The target is a bacterial YdhG-like domain-containing protein: MSESTSFDVLVDKYISQFPSDVQVKLQSLRQIISNSAPNAVEKISYKMPTYAEHGNLVHFAAYSKHIGFYPGASGIEAFKEELSRYKGAKGSVQFPLDQPLPEELIRRIVEFRVRANVEKSREKKRKK

The starting binder is a nanobody (VHH) of 120 residues: QLQLVESGGGLVQPGGSLRLSCEASGFTFSLYWTGWYRQAPGKQRELVAYITRSGSTAYADSVKGRFTISRDNAKNTVYLQMNSLRPEDTAIYYCAKNGRSREGRGITYWGKGTPVTVSS

The two are predicted to dock like this:
Amino acid sequence: MSESTSFDVLVDKYISQFPSDVQVKLQSLRQIISNSAPNAVEKISYKMPTYAEHGNLVHFAAYSKHIGFYPGASGIEAFKEELSRYKGAKGSVQFPLDQPLPEELIRRIVEFRVRANVEKSREKKRKK
Amino acid sequence: QLQLVESGGGLVQPGGSLRLSCEASGFTFSLYWTGWYRQAPGKQRELVAYITRSGSTAYADSVKGRFTISRDNAKNTVYLQMNSLRPEDTAIYYCAKNGRSREGRGITYWGKGTPVTVSS
């Protein structure tokens, strides 16, 4: 019998530490990201759920009153007008827990990050 | 072929109960977390309850204390016991596989749903 621990179990363990309603919101976010980046590897990095495809795409974490979403600086800049109503920093944005997640916006950000990583990977292959 | 078949919906009065079932085939059910989503008219589909591979459960605030999710891995089935139903619970209810399907296109796989109407 296999005793290996898969990253989906580790992400479930991360989520399980929060209140039940927060867990539901985190699982919903996880599913949005997975559907938007279906080829991405799911893992834990920086003690956060992390998605990678030709490098890191996004991370997320829960806090007391918000979810931190980390699409990196390029993701924040590319969507800065649509993200302007949220608190944020150079590489992160906060989604309040008392509001619905902006699902369509999250999908578009993740898809952008996938395209950016794929293009960066193609450029590296051309230079070799 | 992967299939998810929901059943058990219907018309019920406020305060009533229903038990939804979702039978899965075409994949190893016990390897995935799964959940129940619902979609009311004019609203986005929302996750209301889920259960992990190890049996841990979680619920949205709107249903906590009234709904109970469970699974029977031997029958490849997940259940949603819905008690103390309210008109705002009216929706089409879908079970879903947490999705990393082989096709990998970012679509959670779910069935046709089972409608629940809570009305006097």

Residues are numbered sequentially along each chain, without an antibody numbering scheme. The site is largely helical and centers on target Q23, V24 and Q27. Binder Y50 in CDR2 lies against this patch and hydrogen-bonds to target Q23, while framework L47 covers target V24 and Q27, and W33 in CDR1 also meets target Q27. On one side, binder R53 forms a salt bridge with target D8 and a hydrogen bond with target S6. Elsewhere, binder A58, Y59 and D61 sit by target Q23, S20 and D21, and T108 in CDR3 hydrogen-bonds to target Q31 and N35.

All structures and binding outcomes here are computed predictions, not measurements. Each trial is compared with the parent sequence, meaning the best design up to that point.

## Trial 1: A58K

The predicted effect of A58K is strongly negative. In the parent sequence, the methyl group of A58 in CDR2 rests against target Q23. The lysine variant cannot be placed on the target with confidence, so its contacts are unknown. A reasonable inference is that a long, charged side chain does not fit where the binder comes this close to the target helix.

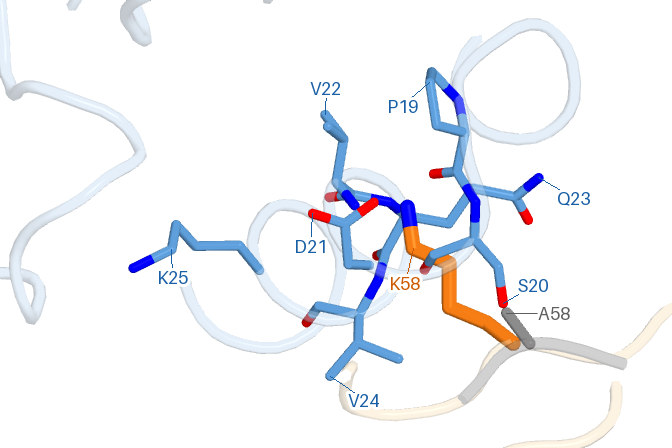
A58K laid onto the parent pose near target S20, Q23 and V24, with the old side chain in gray, the new one in orange and target residues in blue. The close-ups each come from a single predicted structure, whose polar contacts are dashed; the text goes by what most predictions agree on, which may be fewer bonds.

## Trial 2: A58L/R100H

A58L/R100H is expected to be a much weaker binder. Leucine adds bulk where A58 meets target Q23, and histidine replaces a CDR3 arginine that only grazes target A40, E42 and Y51. No reliable pose emerges. Crowding at position 58 would agree with trial 1, but the loss cannot be assigned to either substitution alone.

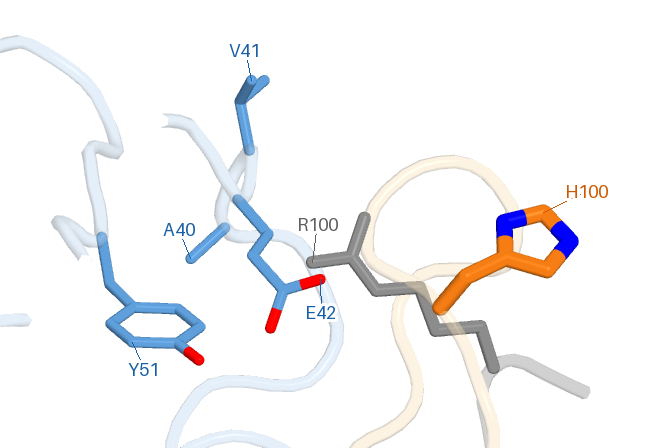
R100H laid onto the parent pose, beside target A40, V41, E42 and Y51.

## Trial 3: Y59Q/N98H

Predicted binding is weaker with Y59Q/N98H. Binder Y59 in CDR2 has a backbone hydrogen bond with target S20, and N98 in CDR3 makes marginal contact with target R30. A backbone bond can in principle survive a change of side chain, but the variant's pose is too uncertain to show whether it does.

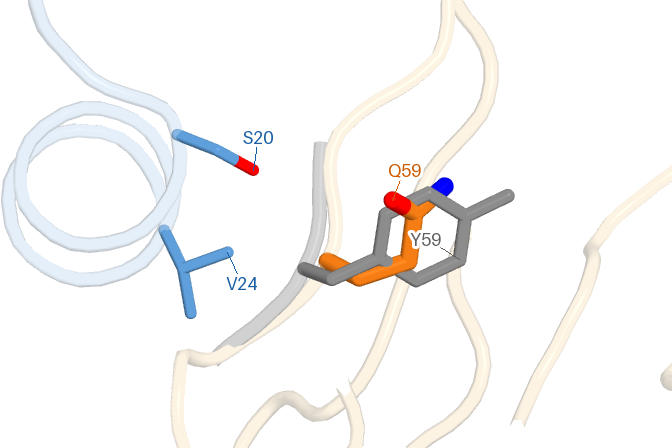
Y59Q with target S20 and V24.

## Trial 4: N98H

On its own, N98H is computed to be highly unfavorable. The light contact between N98 and target R30 seems too small to explain such a loss, and there is no dependable model of where histidine goes. Since this substitution is damaging by itself, trial 3 is no evidence that Y59Q is harmful.

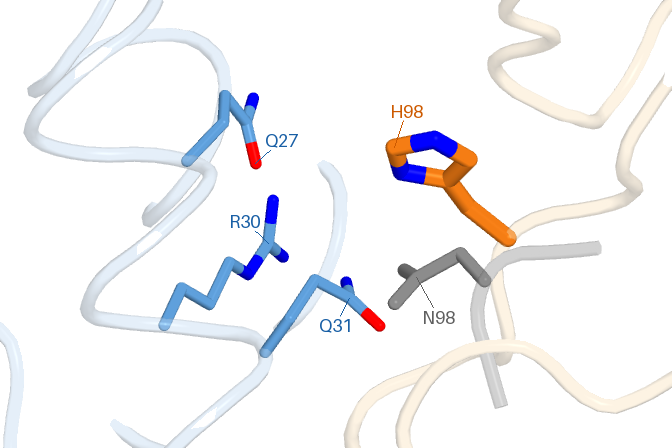
N98H with target Q27, R30 and Q31.

## Trial 5: R53M

R53M has a negative predicted effect. In the parent sequence, this CDR2 arginine pairs with the carboxylate of target D8 and hydrogen-bonds to target S6. Methionine keeps much of the length but has neither the charge nor the hydrogen-bond donors. That plausibly accounts for the loss, although the variant's placement is unresolved. The starting design remains the parent sequence.

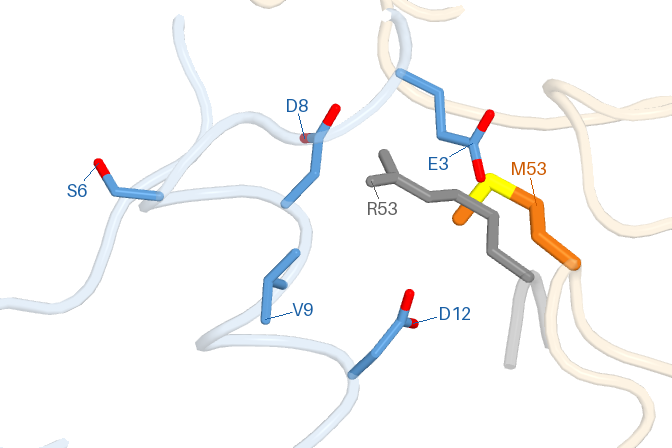
R53M with target S6, D8, V9 and D12.

## Trial 6: N98R

N98R is expected to be a stronger binder. Where asparagine only brushes target R30, arginine lies against it and hydrogen-bonds to target Q27. There are apparent costs: like charges come close together, and binder T108 loses its packing against target Q31 and its backbone hydrogen bond with target N35.

The likely lesson is that a long, flexible donor reaches a polar partner that asparagine and histidine are too short to use, and that this outweighs the repulsion. N98R is carried forward.

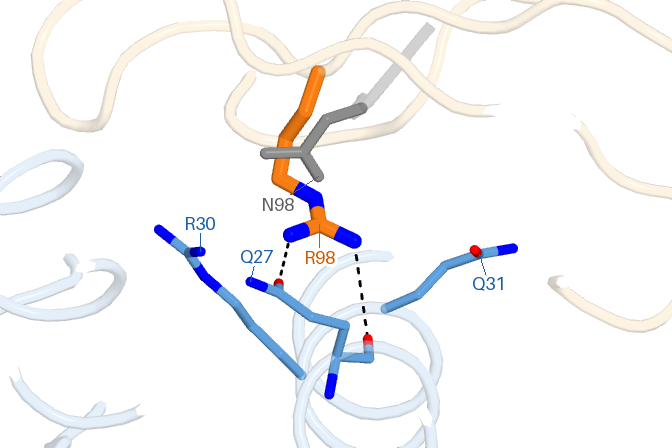
N98R with target Q27, R30 and Q31.

## Trial 7: G99S/G106L

The pair G99S/G106L is computed to be favorable. Both positions are in CDR3. G99 has no consistent target contact, and serine there just reaches target D8. G106 skims target S34, whereas leucine settles against target R30 and S34, a reminder that polar residues offer carbon surfaces for packing too.

The binder also shifts on the target. Its R100 gains a salt bridge with target D8 and a hydrogen bond to the backbone of target E42, and its R105 meets target N39. In exchange, binder T52 leaves target D12, binder S101 leaves target F7, and binder R53 loses its salt bridge. Replacing glycines may stiffen the loop as well as add surface, but this trial does not separate the substitutions. Both join N98R in the parent sequence.

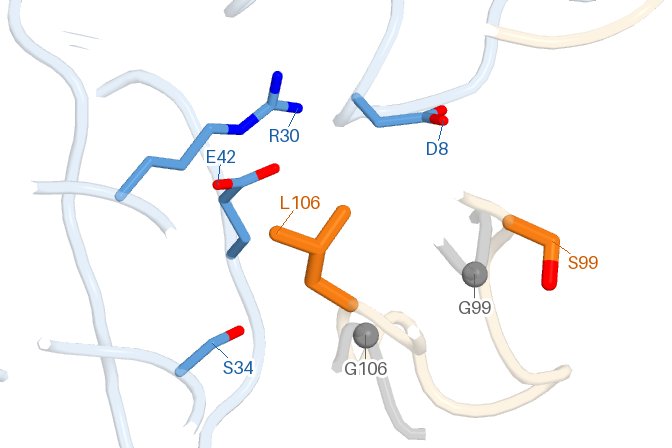
G99S and G106L with target D8, R30, S34 and E42.

## Trial 8: A58D

With A58D, predicted binding is far weaker. Alanine now nestles against target S20 and Q23, and the aspartate variant yields no trustworthy pose. Positive, hydrophobic and negative replacements have all fared badly here, although leucine came with a second substitution. Their common feature is size, which suggests limited room at position 58.

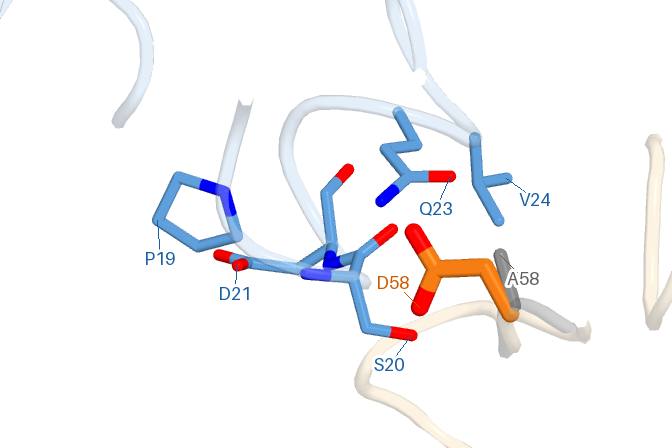
A58D laid onto the parent pose, near target S20, D21 and Q23.

## Trial 9: G104W

The predicted effect of G104W is large and negative. G104 in CDR3 forms a backbone-to-backbone hydrogen bond with E42, on a strand of the target. Tryptophan loses this bond and makes only glancing contact with target V41 and E42. Binder R100 also loses its bond to the target E42 backbone. Glycine probably permits a close approach or a loop shape that a bulky residue disfavors.

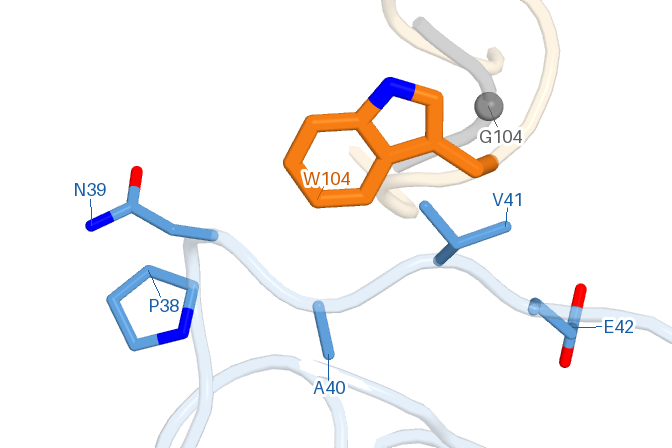
G104W with the target segment from P38 to E42.

## Trial 10: R98Y/L106G

R98Y/L106G is expected to be a far weaker binder. In the parent sequence, R98 hydrogen-bonds to target Q27, including its backbone, and to target Q31. Tyrosine instead lies against target R30 and Q31 and bonds to target S34. Returning position 106 to glycine removes the leucine's packing on target R30 and S34, leaving faint contact with target P38 and A40.

The pose moves, and binder R100 trades its bond to the target E42 backbone for packing on that residue and a bond to target S34. New contacts evidently need not make up for those they replace. The share of each substitution is unknown.

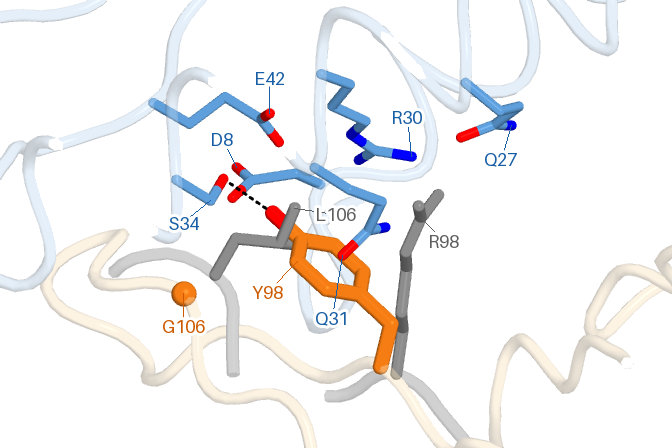
R98Y and L106G with target Q27, R30, Q31, S34 and E42.

## Trial 11: Y50D/R98Y

Y50D/R98Y is computed to be very unfavorable. Y50D replaces the aromatic ring that spans target Q23, V24 and Q27 with a short, charged group, while R98Y removes the arginine that bonds to target Q27 and Q31. The resulting complex cannot be modelled reliably. Both substitutions affect the center of the site, and either could be responsible.

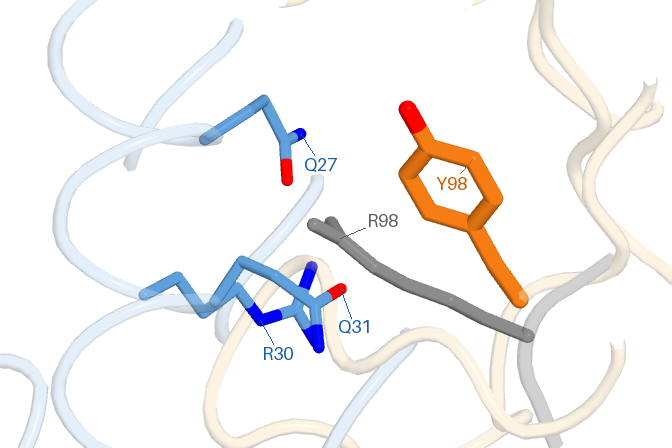
R98Y laid onto the parent pose, with target Q27, R30 and Q31.

## Trial 12: W33S

The predicted effect of W33S is roughly neutral. The CDR1 tryptophan rests on target Q27, whereas serine hydrogen-bonds to target D12. Binder Y50 also gains a bond to target D12 and gives up its contacts with target Q23 and V24, while binder L31 and Y32 come to lie against target F7. Gains and losses appear to cancel, so a large interface residue is not necessarily indispensable. The parent sequence keeps W33.

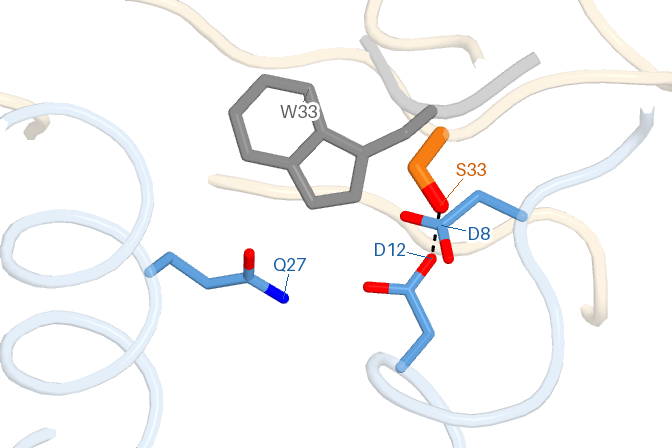
W33S with target D8, D12 and Q27.

## Trial 13: L106D

L106D makes predicted binding much weaker. Aspartate keeps the contact with target S34 but loses the packing against target R30, and binder R100 no longer bonds to the target E42 backbone. One might expect a salt bridge with target R30, yet none appears. This position seems to suit a nonpolar side chain, perhaps because a carboxylate is costly to strip of water.

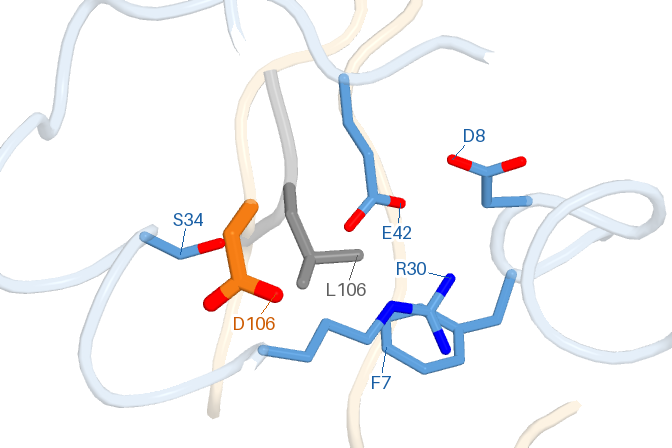
L106D with target D8, R30, S34 and E42.

## Trial 14: R100V

The predicted effect of R100V is positive. The arginine looks well placed, with salt bridges to target D8 and E42, a bond to the E42 backbone and packing against target F7 and D8. Valine retains only the packing on D8. Nearby, however, binder R105 gains contact with target V41 and binder L106 with target E42, while in CDR2, A58 loses contact with target S20.

Exposed salt bridges often contribute little, because they compete with water and immobilize flexible side chains. A compact, branched valine may let the rest of CDR3 sit closer to the target strand. R100V enters the parent sequence.

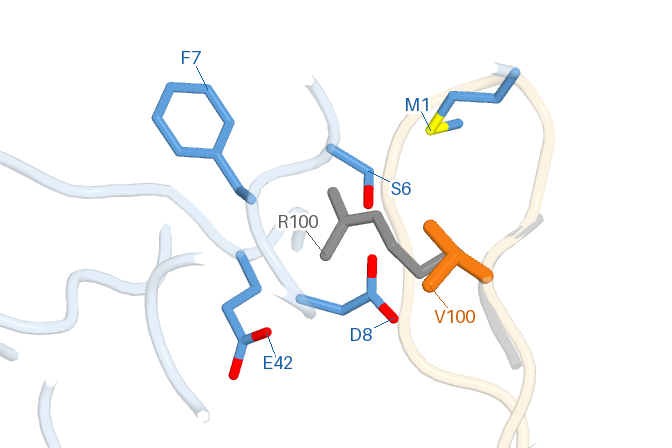
R100V with target F7, D8 and E42.

## Trial 15: R98Y

R98Y alone is computed to be strongly unfavorable. Arginine's hydrogen bonds to target Q27 and Q31 give way to a slight touch on Q31. The pose shifts, separating binder R105 from target V41 and binder L106 from target E42. Removing the like charge beside target R30 does not compensate. This isolates a substitution shared by trials 10 and 11 and suggests that it contributes to both losses.

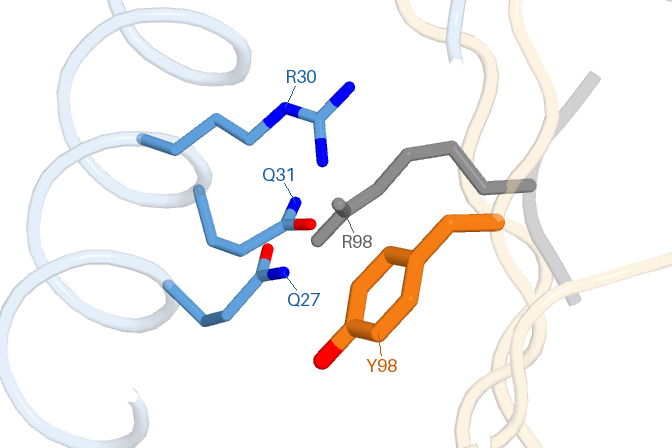
R98Y with target Q27, R30 and Q31.

## Trial 16: G104Y

G104Y is expected to be a much weaker binder. Unlike tryptophan, tyrosine preserves the backbone hydrogen bond with target E42, though binder R105 loses its packing on target V41. These contacts do not fully explain so large an effect. Since both aromatic replacements fare badly, with or without the bond, glycine's small size or backbone freedom is probably what matters.

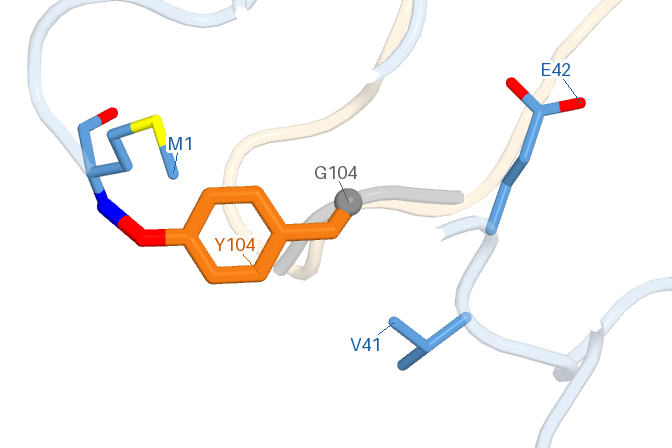
G104Y with target M1, V41 and E42.

## The resulting design and the target's preferences

The best design overall is N98R/G99S/R100V/G106L, with far stronger predicted binding than the start and a confidently modelled interface: QLQLVESGGGLVQPGGSLRLSCEASGFTFSLYWTGWYRQAPGKQRELVAYITRSGSTAYADSVKGRFTISRDNAKNTVYLQMNSLRPEDTAIYYCAKRSVSREGRLITYWGKGTPVTVSS

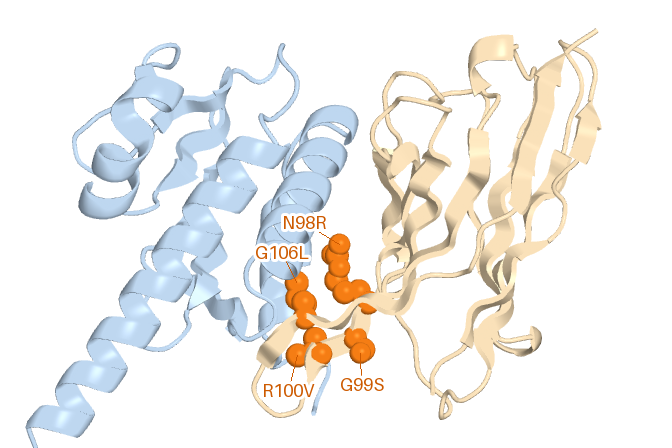
The whole final complex, with the target in pale blue, the binder in pale orange and side chains that differ from the start as orange spheres.

The predictions favor a binder that covers the helical patch at target Q23, V24 and Q27 and extends CDR3 to the strand at target V41 and E42. Binder L47, Y50 and W33 cover the patch, although serine does about as well at 33, L47 is untested and Y50 is never changed alone. At the edges, the favored residues are a small alanine at 58 and an arginine at 53, whose salt bridge to target D8 is present again in the final model.

In CDR3, the predictions favor arginine at 98 to hydrogen-bond with target Q27 and Q31, a compact valine at 100 against target D8, and glycine at 104 beside the target E42 backbone. They also favor a nonpolar leucine at 106 against target R30 and E42. Serine at 99 accompanies that leucine, but its own contribution is unknown.

The changes to avoid, by these predictions, are larger side chains at binder position 58, methionine at 53, histidine or tyrosine at 98, aromatic bulk at 104 and a carboxylate at 106. Charge matching alone is a poor guide on this surface, where reach, packing and room for the backbone appear to count for more.